Researcher: How does a small helical binder hold a surface where positive side chains surround a leucine, a tyrosine and two glycines? It has to cover nonpolar atoms while satisfying nearby charges. The target is bacterial ribosomal RNA small subunit methyltransferase D.

Target sequence: MKQVIRIIGGLYRGKKIHFPDVDGLRPTPDRVRETLFNWLMNDIRNARCLDAFAGSGALGFEAYSRGASHVVFIEQSPKAHTSLQNTIRQFDTPNLHLIKTDTLNYLKQSTEQFDLIFLDPPYALNYVPQCLDHIITNHLLVKGGLVYIESSSPIEVKTELWKQLKLKQAGQVIYGLFEKL

Starting 70-residue minibinder: SIEGLDPEQQAALVDRLAAQVFDGGFSAATEHALAELNYRLHQAHDRQLPPREFERAAWELERAIERARQ

Structure prediction before any mutation:
Amino acid sequence: MKQVIRIIGGLYRGKKIHFPDVDGLRPTPDRVRETLFNWLMNDIRNARCLDAFAGSGALGFEAYSRGASHVVFIEQSPKAHTSLQNTIRQFDTPNLHLIKTDTLNYLKQSTEQFDLIFLDPPYALNYVPQCLDHIITNHLLVKGGLVYIESSSPIEVKTELWKQLKLKQAGQVIYGLFEKL
Amino acid sequence: SIEGLDPEQQAALVDRLAAQVFDGGFSAATEHALAELNYRLHQAHDRQLPPREFERAAWELERAIERARQ
Repeated sequence: MKQVIRIIGGLYRGKKIHFPDVDGLRPTPDRVRETLFNWLMNDIRNARCLDAFAGSGALGFEAYSRGASHVVFIEQSPKAHTSLQNTIRQFDTPNLHLIKTDTLNYLKQSTEQFDLIFLDPPYALNYVPQCLDHIITNHLLVKGGLVYIESSSPIEVKTELWKQLKLKQAGQVIYGLFEKL
Repeated sequence: SIEGLDPEQQAALVDRLAAQVFDGGFSAATEHALAELNYRLHQAHDRQLPPREFERAAWELERAIERARQ
């Protein structure tokens, strides 16, 4: 069974992204992606982005289409990784990077700095607080940089470190945008 | 027909032409070049440019798609 999402805006508006039917791979719904990138309208151009739980790559490819300068995709699933690799080849650019690893290990070890990080982890695990801790400790996000968080439960951040910019709920999904102070 | 479209018809044309670009089986380089024209077309629609500007962008994209198919 083929799964497909469509890029909503930017240079590649209308391009289809195909991805495998893999357990736990659920792309962010079109409505949520559209809302997110409307929030990012003044922040996405030339942004260095991390799609930390890439899956289908829906968030990272949308960011690139809308003018991000480069995108790093993290995905450890072999099937999802292979699919992302094939999709990245379709863009023929040195600005899309794919790393096959566990996200928490990447965040602990990386020295790369980003303007925008997407955190869309599997809902069954409590990854968000751990990811935020590593992002802060290892300086992976610039001051004033943005993190997008998608969760099935209330999103709580340390207010001395993060400023809540946006928060919305769509069905069982809570999603928000936060600025690093 | 590209001429005389209202905004809803323009949106439908934009979507149809985008499908021809991205589902056309073109090389990455050709698809990128067509995507530049596709972007100009949906900008003309989104910014509500005069009908002649939208029509010019649409014709330019249709012509480019036809050339790419040869």

Modeller: All the structures and binding effects we discuss are computed predictions, not measurements.

Researcher: On binder helix 1, F22 rests against target Y12, G14 and K15, and D23 forms a salt bridge with target K16. Should we expect F22→W + D23→N to improve the binder?

Modeller: No, expect a large decline, with no reliable bound arrangement. The bigger ring may not fit, or the lost charge may matter; this pair cannot separate the two.

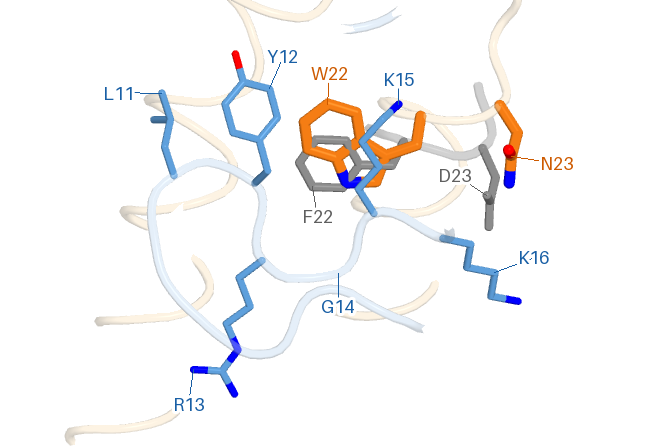
F22→W + D23→N near target Y12, G14, K15 and K16, with old side chains gray, new ones orange and target residues blue. The close-ups each come from a single predicted structure, whose polar contacts are dashed; a bond that most other predictions lack is treated as absent in the text.

Researcher: On binder helix 2, E36 touches target L11. Does E36→M give the target a stronger partner?

Modeller: No, an equivalent one is predicted. Methionine meets the same leucine, and the starting sequence remains our working design.

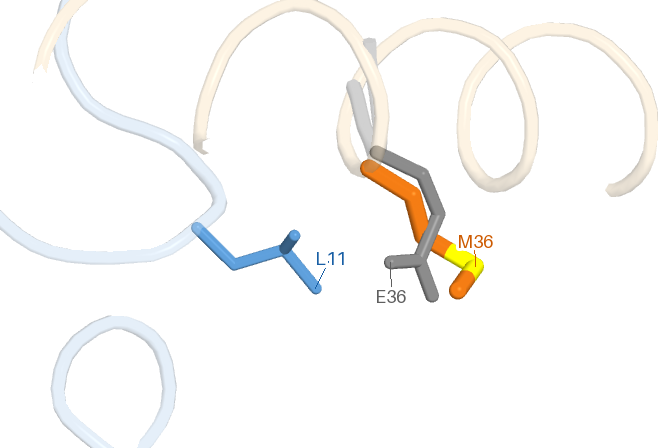
E36→M beside target L11.

Researcher: Binder A28, early in helix 2, lies against target D92. Would A28→P be a gain or a loss?

Modeller: A predicted gain, so it joins the working design. Proline keeps that contact and adds target Q90. Its ring may fill more space while steadying the start of the helix, where proline is often tolerated.

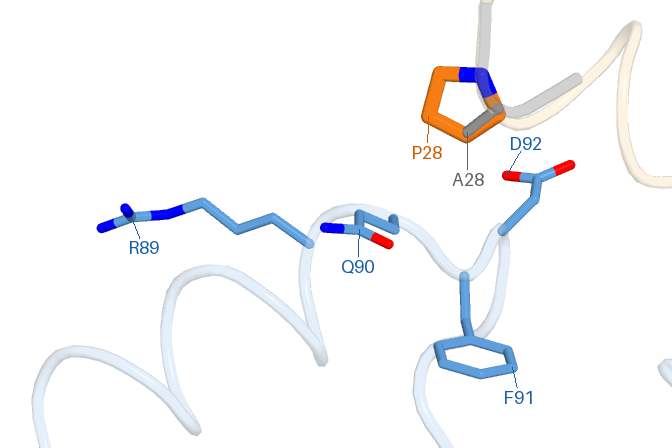
A28→P near target R89, Q90, F91 and D92.

Researcher: Binder Y39, on helix 2, covers target loop residues G10 and L11. What is the impact of Y39→W?

Modeller: Predicted binding strength decreases. Tryptophan keeps both neighbours and also reaches target R13, so the contacts alone don't explain the decline.

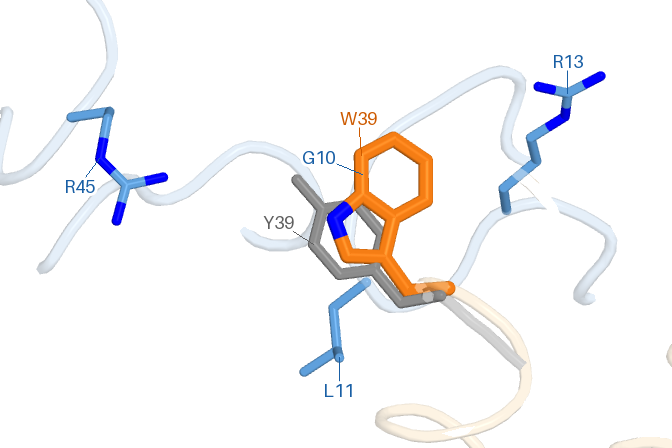
Y39→W near target G10, L11, R13 and R45.

Researcher: How does F22→L + E36→V affect recognition? It replaces the ring against target Y12, G14 and K15, and the glutamate against target L11.

Modeller: Modelled recognition suffers badly, and the mutant cannot be placed with confidence. Leucine lacks the flat aromatic face and valine suits helices poorly, so either could contribute.

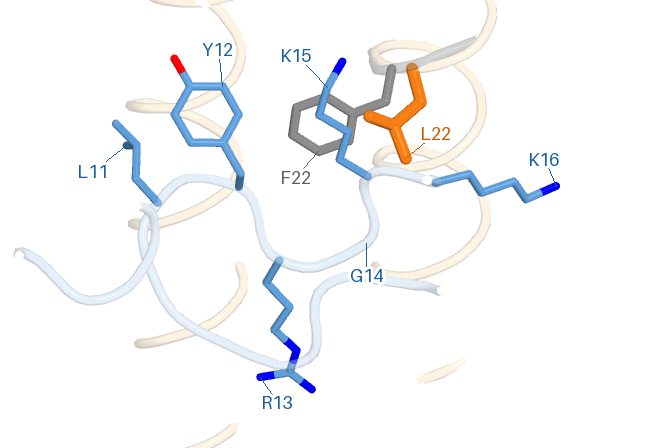
F22→L laid onto the earlier design's pose, near target Y12, G14 and K15.

Researcher: Binder A19, on helix 1, has no steady partner, while H32, on helix 2, hydrogen-bonds to target Y12. Is the binder less sticky with A19→D + H32→R?

Modeller: No, it is predicted to be stickier, and both edits enter the working design. D19 forms a salt bridge with R6 on a target strand, and R32 keeps the bond to Y12. The new charge pair is a plausible reason, though this mutant isolates neither edit.

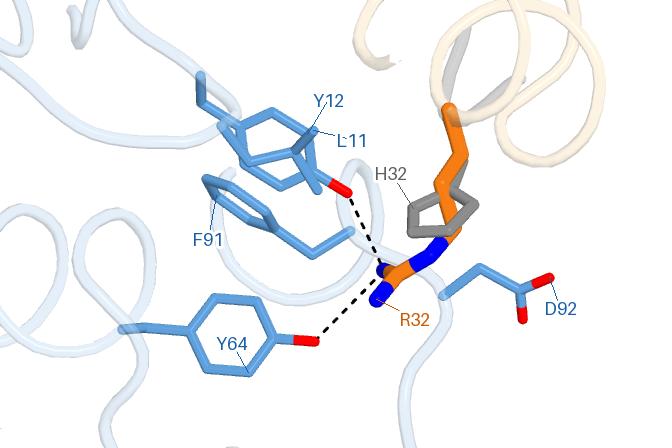
H32→R near target L11, Y12, Y64, F91 and D92.

Researcher: Binder H42, on helix 2, lies against target R13 and hydrogen-bonds to it. Should we expect improvement from H42→E?

Modeller: No, expect no meaningful change, so H42 stays. Glutamate touches R13 without forming a salt bridge. The hydrogen bond goes, as do those from binder R32 to target Y12 and binder N38 to the R13 backbone. General charge attraction may offset those losses.

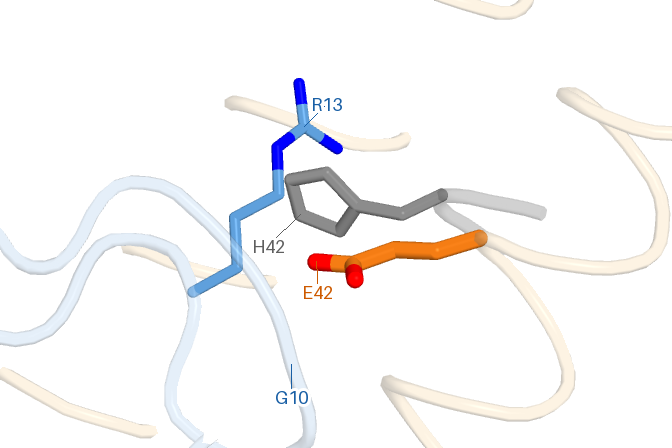
H42→E near target G10 and R13.

Researcher: Does E36→I, replacing the glutamate beside target L11, make a stronger partner than the working design?

Modeller: No, a comparable one in the predictions. Isoleucine also touches L11, apparently gaining nothing from being hydrophobic.

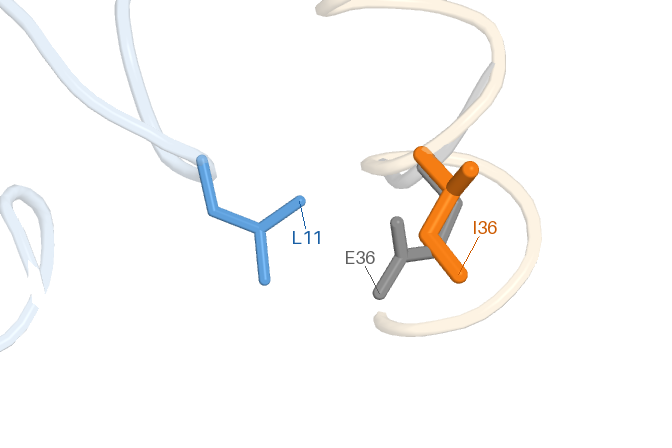
E36→I beside target L11.

Researcher: Would reversing the charge at that same L11 contact, with E36→R, be a gain or a loss?

Modeller: Neither, as computed, so E36 stays. Arginine still meets L11, which suggests that the carbon portion of the side chain is enough, whatever its tip carries.

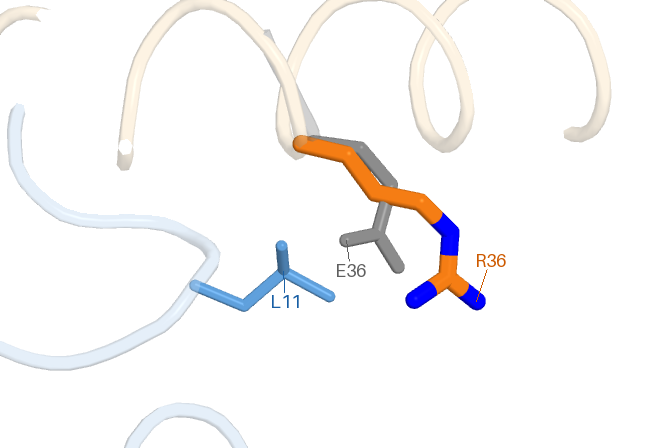
E36→R beside target L11.

Researcher: Binder D19 pairs with target R6, and binder R32 bonds to target Y12. What does D19→K + R32→M do to binding strength?

Modeller: It falls sharply in the prediction. Lysine finds no lasting partner, methionine only grazes Y12, and binder N38 loses its bond to the target R13 backbone. Repulsion from R6 and the missing hydrogen bonds could each play a part.

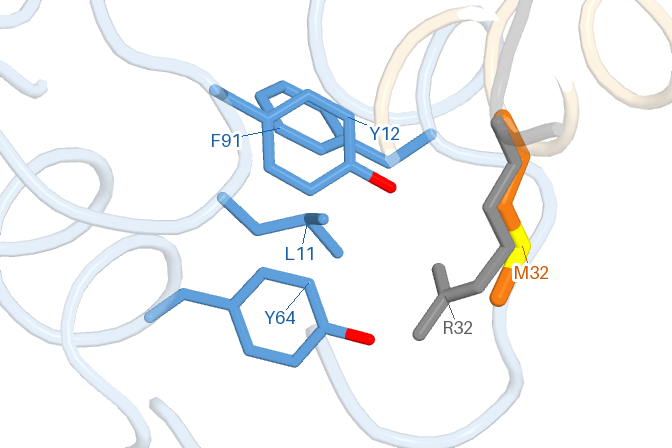
R32→M near target L11, Y12, Y64 and F91.

Researcher: Binder A18, on helix 1, makes no consistent target contact. Can you help me understand how A18→I affects recognition?

Modeller: Predicted recognition looks essentially the same, so A18 is kept. Isoleucine reaches target G14, but binder N38 loses its bond to target R13, and the two effects may cancel.

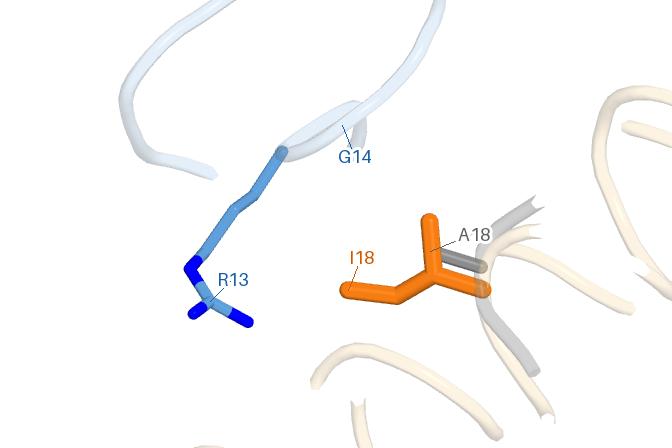
A18→I near target R13 and G14.

Researcher: F22→Y adds a hydroxyl to the ring lying on target Y12, G14 and K15. Does the binder become less sticky?

Modeller: Yes, far less sticky by prediction. Tyrosine touches the same three residues, so the contacts offer no explanation. Perhaps the hydroxyl is crowded, or buried without a hydrogen-bond partner.

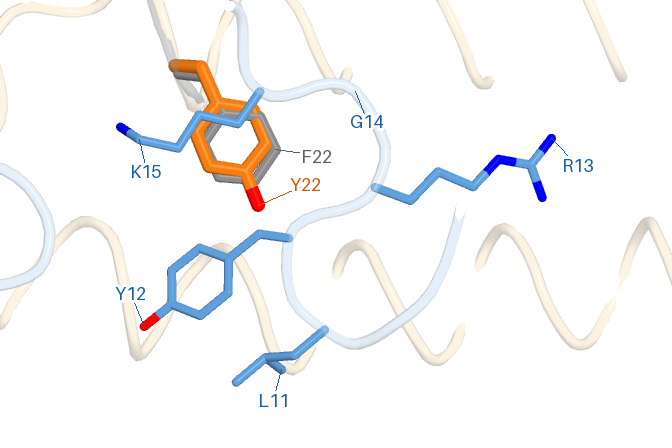
F22→Y near target L11, Y12, R13, G14 and K15.

Researcher: If D19→Y replaces the aspartate paired with target R6, should the binder improve?

Modeller: No, expect a decline. Tyrosine makes no stable target contact, and the salt bridge from binder D23 to target K16 also disappears. This basic patch seems better served by a carboxylate than by a ring.

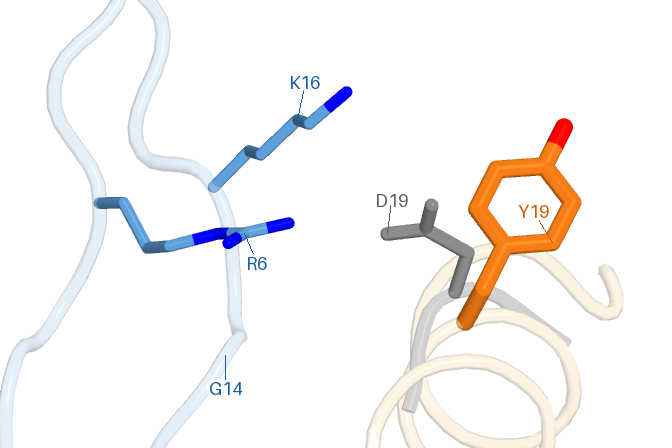
D19→Y near target R6, G14 and K16.

Researcher: Does D19→P, at that same salt bridge with target R6, give a stronger partner?

Modeller: No, a weaker one is predicted. Proline doesn't engage the target steadily, and binder N38 loses its bond to target R13. Proline may disturb helix 1, but the missing R6 bridge is shared with the tyrosine and lysine mutants and is the simpler explanation.

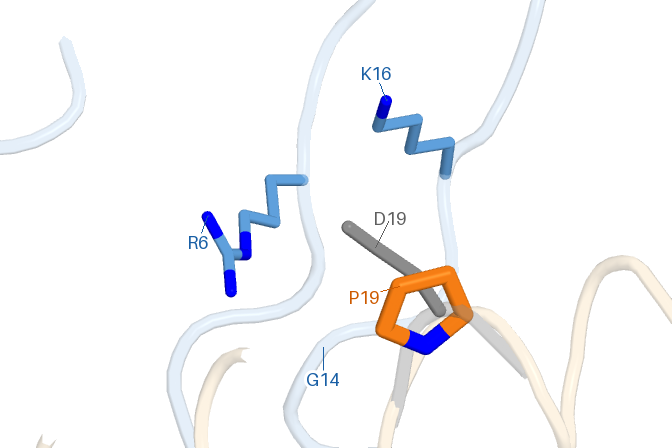
D19→P near target R6, G14 and K16.

Researcher: On binder helix 2, N38 bonds to the backbone of target R13, and D46 pairs with its charged side chain. Is N38→E + D46→T a gain or a loss?

Modeller: A large predicted loss, leaving no trustworthy model of the complex. Threonine cannot keep the salt bridge, and glutamate may put a charge somewhere unfavorable. Their shares are unknown.

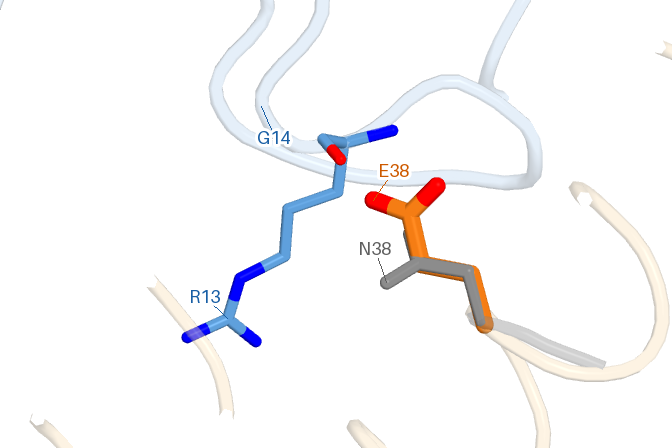
N38→E laid onto the earlier design's pose, near target R13 and G14.

Researcher: The working design now carries D19, P28 and R32, with E36 still against target L11. What is the impact of E36→M in this setting?

Modeller: Computed binding strength is about the same, so E36 remains. Methionine again touches L11, and the edits elsewhere don't seem to make this position more selective.

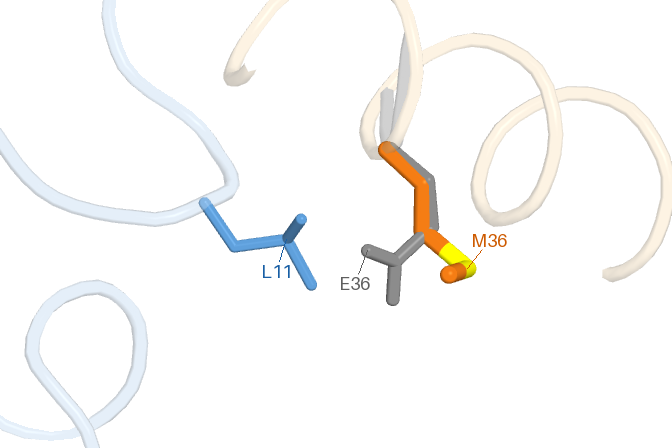
E36→M beside target L11.

Researcher: How is recognition affected by N38→L, which replaces the amide bonded to the target R13 backbone?

Modeller: Predicted recognition improves, and L38 joins the working design. Leucine gives up the hydrogen bond and hardly brushes R13, so the contacts don't account for the gain. It favors helices more than asparagine does and may stabilize helix 2.

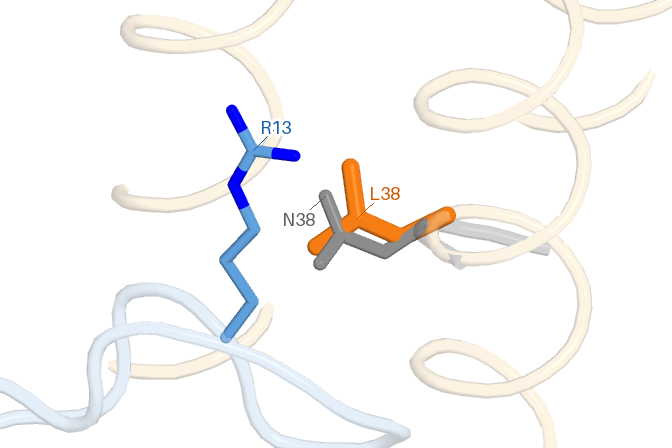
N38→L beside target R13.

Researcher: Binder R32 now bonds to target Y12 and the backbone of target F91, while A35, a helical turn along, sits against target L11. Does R32→E + A35→V make the binder less sticky?

Modeller: Yes, much less sticky as modelled, with no dependable placement on the target. Glutamate cannot donate arginine's hydrogen bonds and may repel target D92, while valine may crowd L11. Neither edit can be blamed alone.

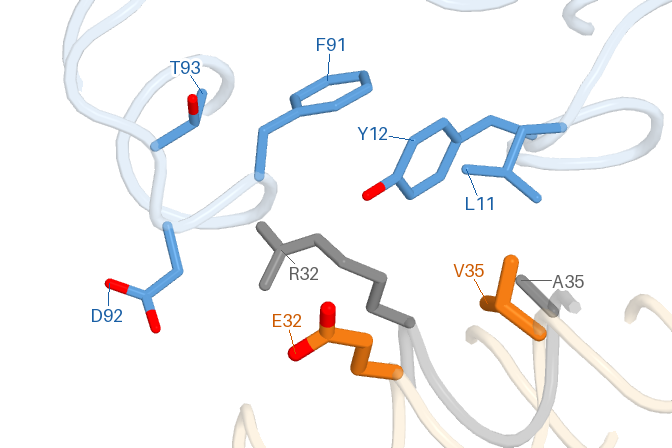
R32→E + A35→V near target L11, Y12, F91, D92 and T93.

Researcher: Which design ranks best overall?

Modeller: The one carrying A19→D + A28→P + H32→R + N38→L. It is predicted to bind far better than the start, and its interface is modelled with confidence.

Its sequence: SIEGLDPEQQAALVDRLADQVFDGGFSPATERALAELLYRLHQAHDRQLPPREFERAAWELERAIERARQ

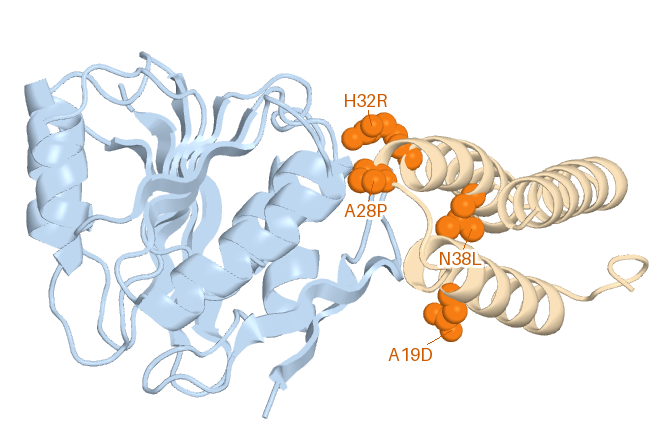
The whole final complex, with the target pale blue, the binder pale orange and side chains that differ from the start as orange spheres.

Researcher: What does this target want from a binder?

Modeller: The predictions favor a nonpolar centre bordered by acids. Binder F22 lies on target Y12, G14 and K15, while binder A35 and Y39 cover target L11. Around them, binder D19, D23, E31 and D46 pair with target R6, K16, K15 and R13 respectively, although only D19 has single edits supporting its role.

They also favor proline at binder position 28, against target Q90 and D92, and leucine at 38 despite its scant contact. Binder R32 supplies hydrogen bonds to target Y12 and the F91 backbone, but its own contribution is never isolated. Binder position 36 accepts charged or hydrophobic side chains, 18 tolerates isoleucine, and 42 tolerates glutamate.

The predictions argue against tyrosine at 22, tryptophan at 39 and giving up the acid at 19. With less certainty, because the edits come in pairs, they also disfavor tryptophan or leucine at 22, removing the acids at 23 and 46, methionine or glutamate at 32, valine at 35 and glutamate at 38.